How can one small protein satisfy a surface that mixes aromatic rings, exposed strands and acidic side chains? Rings need nonpolar cover, while buried polar groups need partners to replace water. The target posing this problem is a Clostridium protein annotated as protein kinase A anchor protein nuclear localisation signal domain-containing protein.

Target sequence, possibly a single domain: MIYYLVANLDPVSYKQVEIIQRELCTKYKLFTTDEKLPKLHITVETIDEPDLKLLDLSIKEIIKNFKPFETATNGVVCFEPPHKSVNLNLLQGGKLQELSHSLNFALGKKGFKVREDLTDYILHISIANAYFSQNKWSDFDYQCACDIAHNMCYNIKIKIETLELWRPTMDEGNMVVYNYNLS

Starting 93-residue minibinder: RELTAAERARLRRQLDAEQERILARQRARVRARGDDVDPAEAYFAGPPVARVSFSNLDTEEGLRQRALVIRNRQGDRQRASMVEVLRILFPDE

The predicted pose of the binder on its target:
Amino acid sequence: MIYYLVANLDPVSYKQVEIIQRELCTKYKLFTTDEKLPKLHITVETIDEPDLKLLDLSIKEIIKNFKPFETATNGVVCFEPPHKSVNLNLLQGGKLQELSHSLNFALGKKGFKVREDLTDYILHISIANAYFSQNKWSDFDYQCACDIAHNMCYNIKIKIETLELWRPTMDEGNMVVYNYNLS
Amino acid sequence: RELTAAERARLRRQLDAEQERILARQRARVRARGDDVDPAEAYFAGPPVARVSFSNLDTEEGLRQRALVIRNRQGDRQRASMVEVLRILFPDE
């Protein structure tokens, strides 16, 4: 099982991004089975088959070097078919990239199975996709949504204050394994 | 000094060419893995092959952000191919 280490959006930026997410998901019926929106997040690392107690201690050690910081959205990134996702692009570089790279390097050095070739990954927030929705929207609807997002998009400031370790599930009661505060 | 429309179009074409090289590498890696694409991995971490498009494609700021994404995705590979583009878009760096 792969676990996902995510950065949370602060409550103010979460609501701002959620407005855009809700517009697209309402128009294209991209709600989960419970008519909920998928939880907004920024994935900063993945860990395959970890010892969870050892991972928890290791993450705590690494993040001691990070205080809360700001980043921002910058434009839209659309992932092409077959994935068909519409995402907000995050500023590349800066503290968020440093956090992602530090986690990758330090966890990898400790023997955890982390993302290989980190340069393949883009820091982003997914705001519309059909992976867990009833509607499996067409390529045409996806392209329309991408165009709409490009026209709606503006820079949103985001405070990064907390991380979470997630199981790859939409079951909210079982998704979060560990919580972390940057301090 | 602002870039002309022709200069921005040329830089966009150069950045598009660099993205196509990245996509070719990503597609080759996926083919070597076979057809085993995990939908959960694609959702939670992002897809293994991703074309990047940005709003503001024709503005200097849009080109700068695109160049940063391309540079970061190249890592130590083909960084020299971006030297001229980065010099033009980030003249003070």

Nothing here is measured in a lab: structures and outcomes alike are computed predictions. Each variant is made from the incumbent, the best design so far. Target residues are marked as such; all others are the binder's.

## Variant 1

Problem: How does the F44E, V49L variant fare against the incumbent?

Solution: It is predicted to fare far worse. F44 nestles among target Y4, F132, W166, P168 and T169, whereas V49 only grazes target H83. The variant cannot be placed reliably. Burying a charge among rings is the likely cost, though neither mutation is isolated.

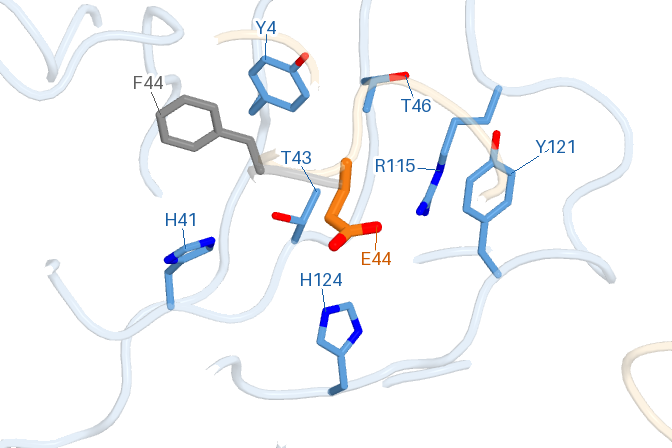
F44E laid onto the earlier pose near target Y4, H41 and T43, with the old side chain gray, the new orange and target residues blue. These views use one predicted model apiece and draw its polar contacts as dashes; only those that persist from model to model count as bonds in the text.

## Variant 2

Problem: What are Q26Y and F54L likely to do to binding?

Solution: They are expected to diminish it. Q26 brushes target D120, and F54 rests on target V77. With no dependable model of the new complex, the cause stays open.

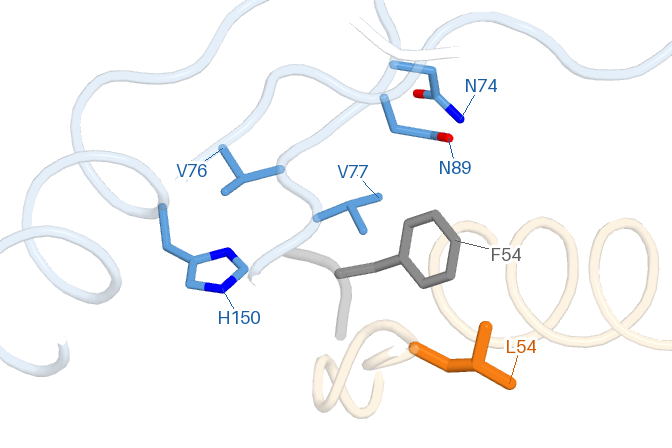
F54L laid onto the earlier pose near target N74, V77 and N89.

## Variant 3

Problem: What happens to affinity when A50E and G75I are introduced?

Solution: Predicted affinity falls, and the pose becomes uncertain. A50 lies against target F79, a poor neighbor for a carboxylate. Isoleucine might also strain the loop at G75, near target T119.

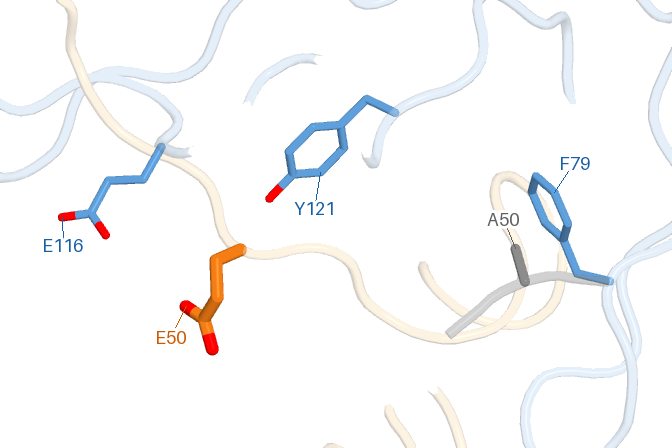
A50E laid onto the earlier pose near target F79, E116 and Y121.

## Variant 4

Problem: True or false: the Q26H, F44M variant would outperform the incumbent.

Solution: False, it is predicted to underperform, with no trustworthy pose. Methionine is nonpolar but may fill the aromatic pocket less well than F44's flat ring. Q26H could also contribute.

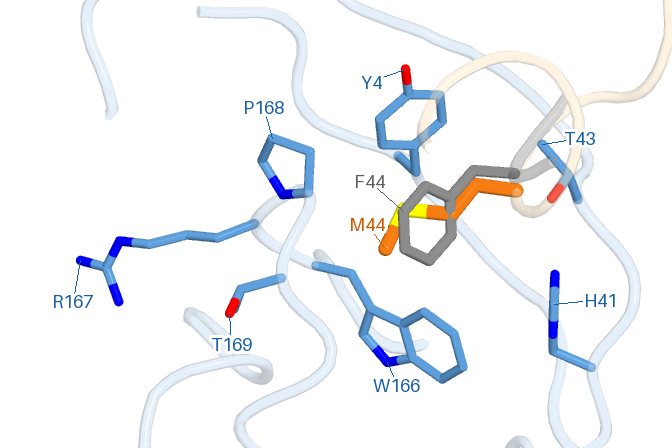
F44M with target Y4, W166 and P168.

## Variant 5

Problem: Following R51F and S53K, how does the binder compare with the incumbent?

Solution: It is modelled to bind worse, and its placement is unclear. Phenylalanine cannot keep R51's salt bridge to target E80, and lysine may crowd the target strand at V76 to C78. Either could matter.

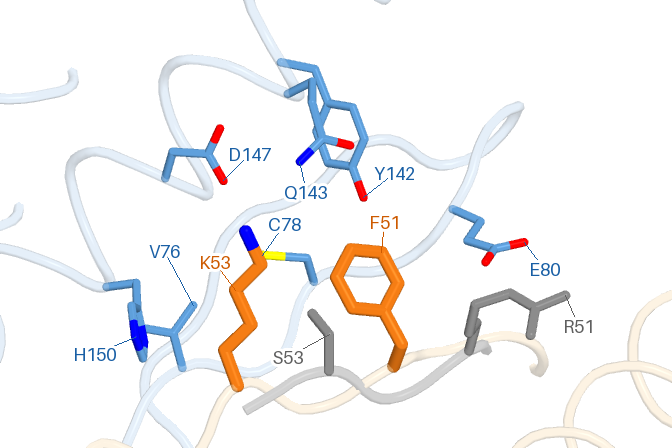
S53K and R51F with target V76, C78, E80 and H150.

## Variant 6

Problem: True or false: R73Q with V83D would boost affinity.

Solution: False; computed affinity goes down. R73 leans on target I122 and forms a backbone hydrogen bond with target T119. V83 has no lasting target contact, but aspartate there could destabilize its helix. No reliable pose settles which mutation matters.

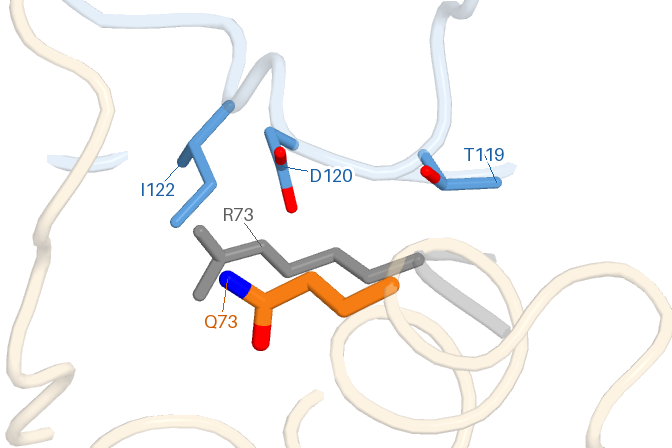
R73Q with target T119, D120 and I122.

## Variant 7

Problem: How does P47G fare against the incumbent?

Solution: It is predicted to fare far better and becomes the incumbent. Proline presses on target F79 and H83, which glycine only skims. P48 now meets target H83, and V49 lies against target E80, joined by a backbone-to-backbone hydrogen bond, although A45 eases off target Y4. Glycine's flexibility probably lets the loop settle into this pairing.

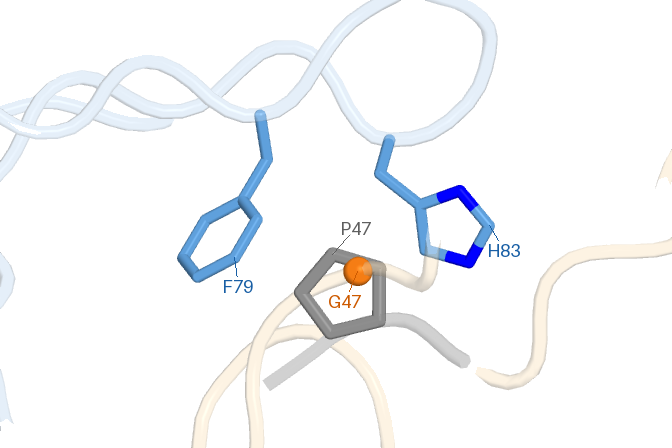
P47G with target F79 and H83.

## Variant 8

Problem: What are R29Y and A42L likely to do to binding?

Solution: They are expected to diminish it sharply, leaving no credible pose. R29 only brushes target D120 here, while A42 sits against target Y131, where leucine may be too bulky.

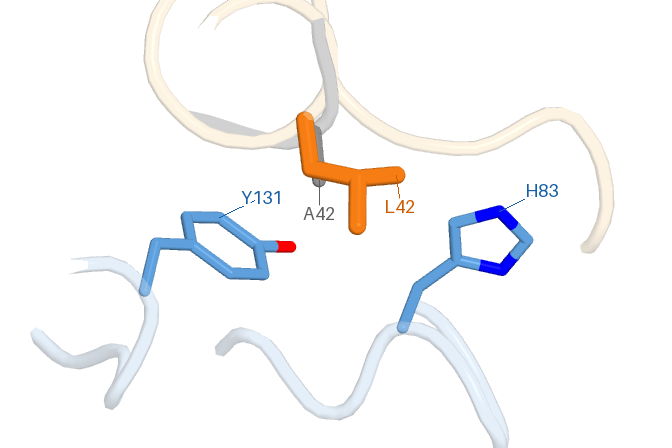
A42L with target H83 and Y131.

## Variant 9

Problem: What happens to affinity when R66F and N72Q are introduced?

Solution: Predicted affinity rises, and both are kept. N72 hydrogen-bonds to target Q97; the longer glutamine instead reaches the backbone of target Y121. That may explain the gain, since position 66 has no lasting target contact either way, but an indirect effect of R66F remains possible.

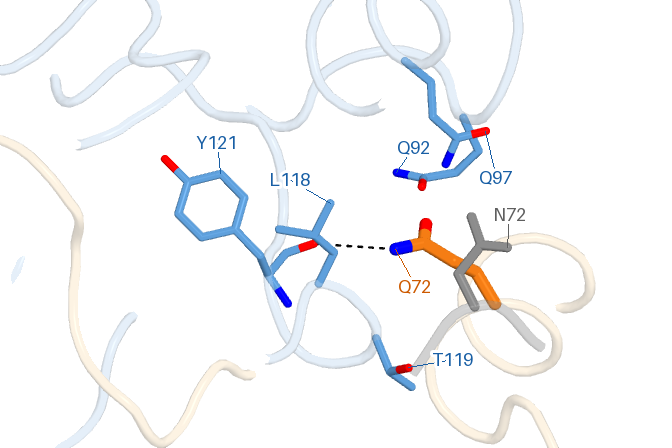
N72Q with target Q92, Q97 and Y121.

## Variant 10

Problem: True or false: the V49L, V69K variant would outperform the incumbent.

Solution: False, it is predicted to underperform. L49 preserves the contacts with target E80, while K69 stays against target Q92 and adds hydrogen bonds to it and target N89. These contacts do not explain the loss; stripping water from lysine might.

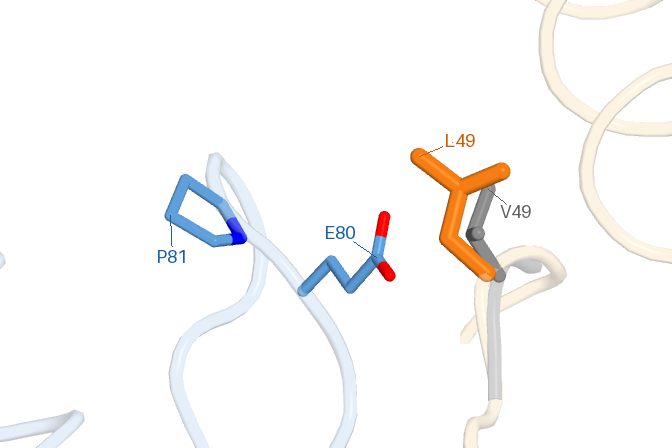
V49L with target E80 and P81.

## Variant 11

Problem: Following G47P and R73Q, how does the binder compare with the incumbent?

Solution: It is modelled to bind far worse. Proline regains target F79 and H83, but P48 loses target H83 and V49 loses its backbone bond to target E80. Q73 still meets target I122, making proline the likelier cause.

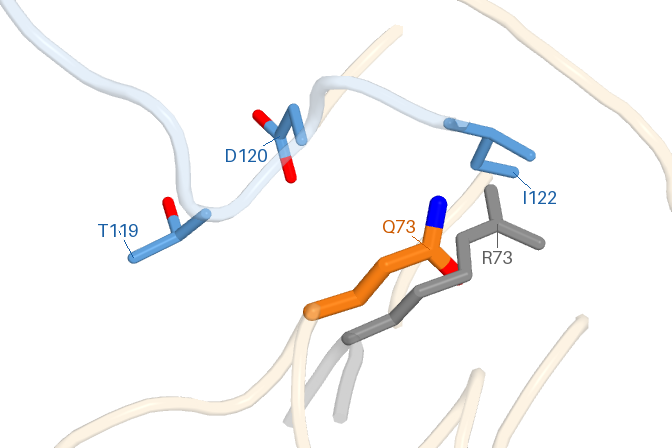
R73Q with target T119, D120 and I122.

## Variant 12

Problem: True or false: A40E with V83A would boost affinity.

Solution: False; computed affinity stays about level, and neither is kept. E40 fits closer to target P168 than alanine does, and Q72 adds a bond to the backbone of target L118, without evident benefit. Position 83 stays out of the interface.

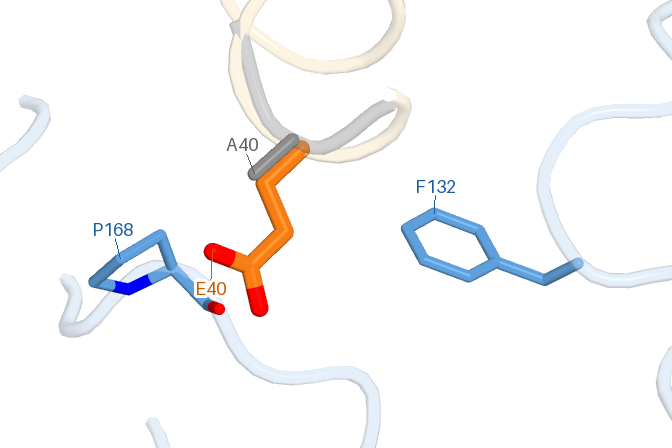
A40E with target F132 and P168.

## Variant 13

Problem: How does P48D fare against the incumbent?

Solution: It is predicted to fare about equally, so the incumbent stays. Both residues rest on target H83, suggesting this contact does not require proline's ring.

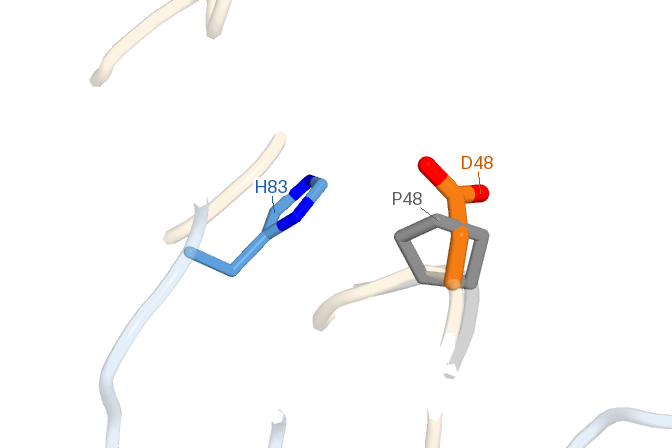
P48D with target H83.

## Variant 14

Problem: What is A45T likely to do to binding?

Solution: Little change is expected, and it is not kept. Threonine firms up alanine's glancing contact with target Y4, apparently too small a difference to matter.

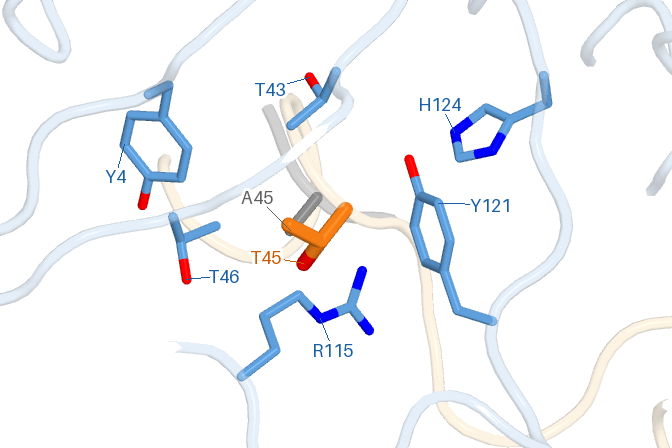
A45T with target Y4, Y121 and H124.

## Variant 15

Problem: What happens to affinity when R27M and G47P are introduced?

Solution: Predicted affinity falls steeply. Methionine forfeits R27's salt bridge to target E80. With proline back against target F79 and H83, the P48 contact and V49 backbone bond vanish again. The repetition implicates proline, though R27M may add to the loss.

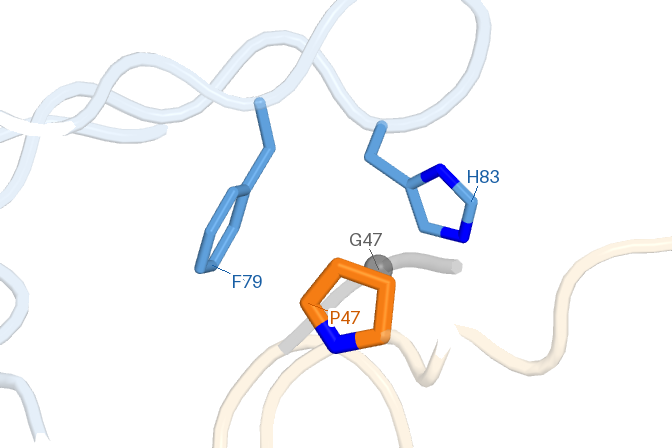
G47P with target F79 and H83.

## Variant 16

Problem: True or false: the R29Y, F54L variant would outperform the incumbent.

Solution: False, the two are predicted roughly to tie, and the incumbent stays. Y29 gives up a salt bridge to target D120, while L54 keeps target N74 and trades target G75 for target N89. This tolerance points toward A42L as the trouble in variant 8, although the background differs.

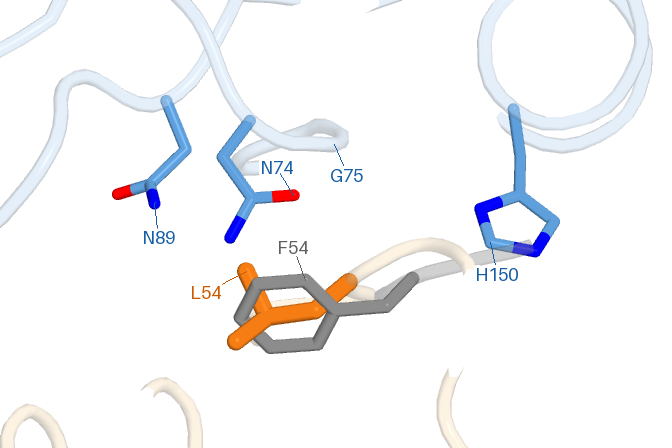
F54L with target N74, G75 and N89.

## Variant 17

Problem: Following Q26Y and R73Q, how does the binder compare with the incumbent?

Solution: It is modelled to bind better, and both are kept. Q26 hardly reaches target D120, whereas Y26 lies against target E80 and hydrogen-bonds to target H83. The first helix changes partners: R25 and R29 lose their salt bridges to target D120, L23 meets target E80, and V30 and nearby D35 meet target P82. Position 73 stays on target I122, so tyrosine is the likelier driver. Both mutations appear in earlier losing pairs, so context seems to matter.

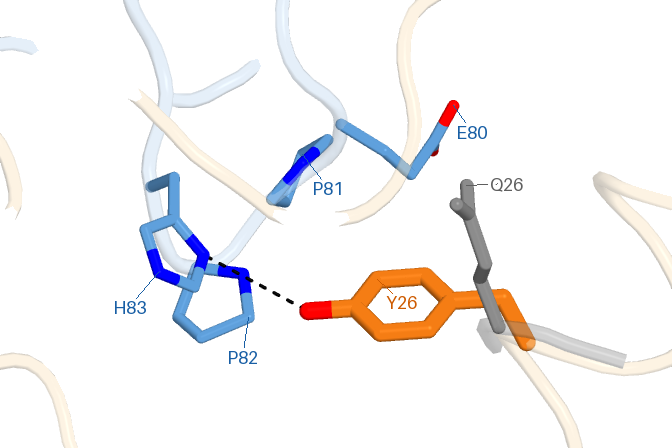
Q26Y with target E80, P82 and H83, the old binder laid onto the new pose.

## Variant 18

Problem: True or false: D35F with A40F would boost affinity.

Solution: False; computed affinity drops sharply, and no dependable pose emerges. D35 lies on target P82, and A40 skims target Y4, F132 and P168. Either ring might crowd the interface, although position 40 accepts the more flexible glutamate in variant 12.

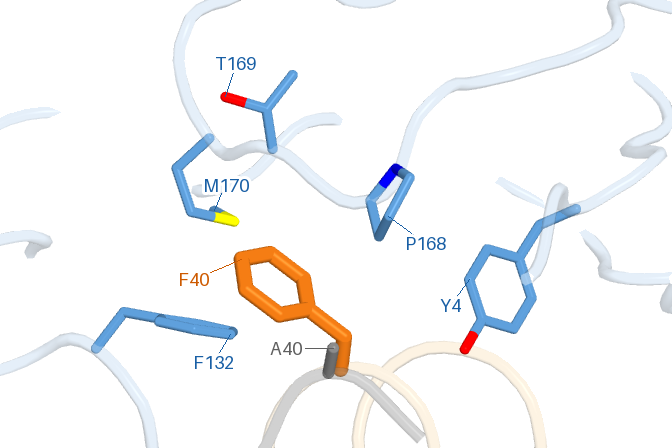
A40F with target Y4, F132 and P168.

## What this target wants

The best design is variant 17, carrying Q26Y, P47G, R66F, N72Q and R73Q: RELTAAERARLRRQLDAEQERILARYRARVRARGDDVDPAEAYFAGGPVARVSFSNLDTEEGLRQFALVIRQQQGDRQRASMVEVLRILFPDE

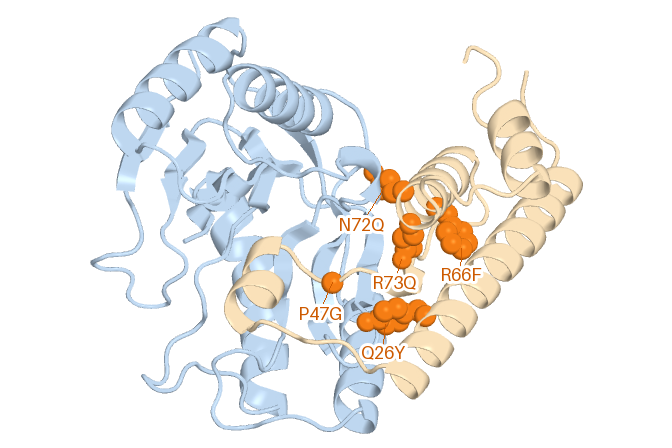
The final complex, with the target pale blue, the binder pale orange and side chains that differ from the start as orange spheres.

The predictions favor an aromatic core: F44 against target Y4, W166 and P168, and the untested Y43 among target H41, Y131, F132 and M170. Their clearest preference is glycine at 47, which appears to let V49 pair its backbone with target E80. R51 and S53 continue that pairing along target C78 and V76.

Around this core, they favor tyrosine at 26 beside the target's E80 to H83 loop, and glutamine at 72 reaching target Q92 and Y121, though each arrives with a second mutation. Alanines at 42 and 50 suit the close approach to target Y131 and F79.

They disfavor proline at 47 and, on the weaker evidence of paired mutations, loss of the ring at 44, charge at 50 or 69, bulk at 42, and phenylalanines at 35 and 40 together. Salt bridges to target D120 appear dispensable, and extra contacts alone do not guarantee better predicted binding.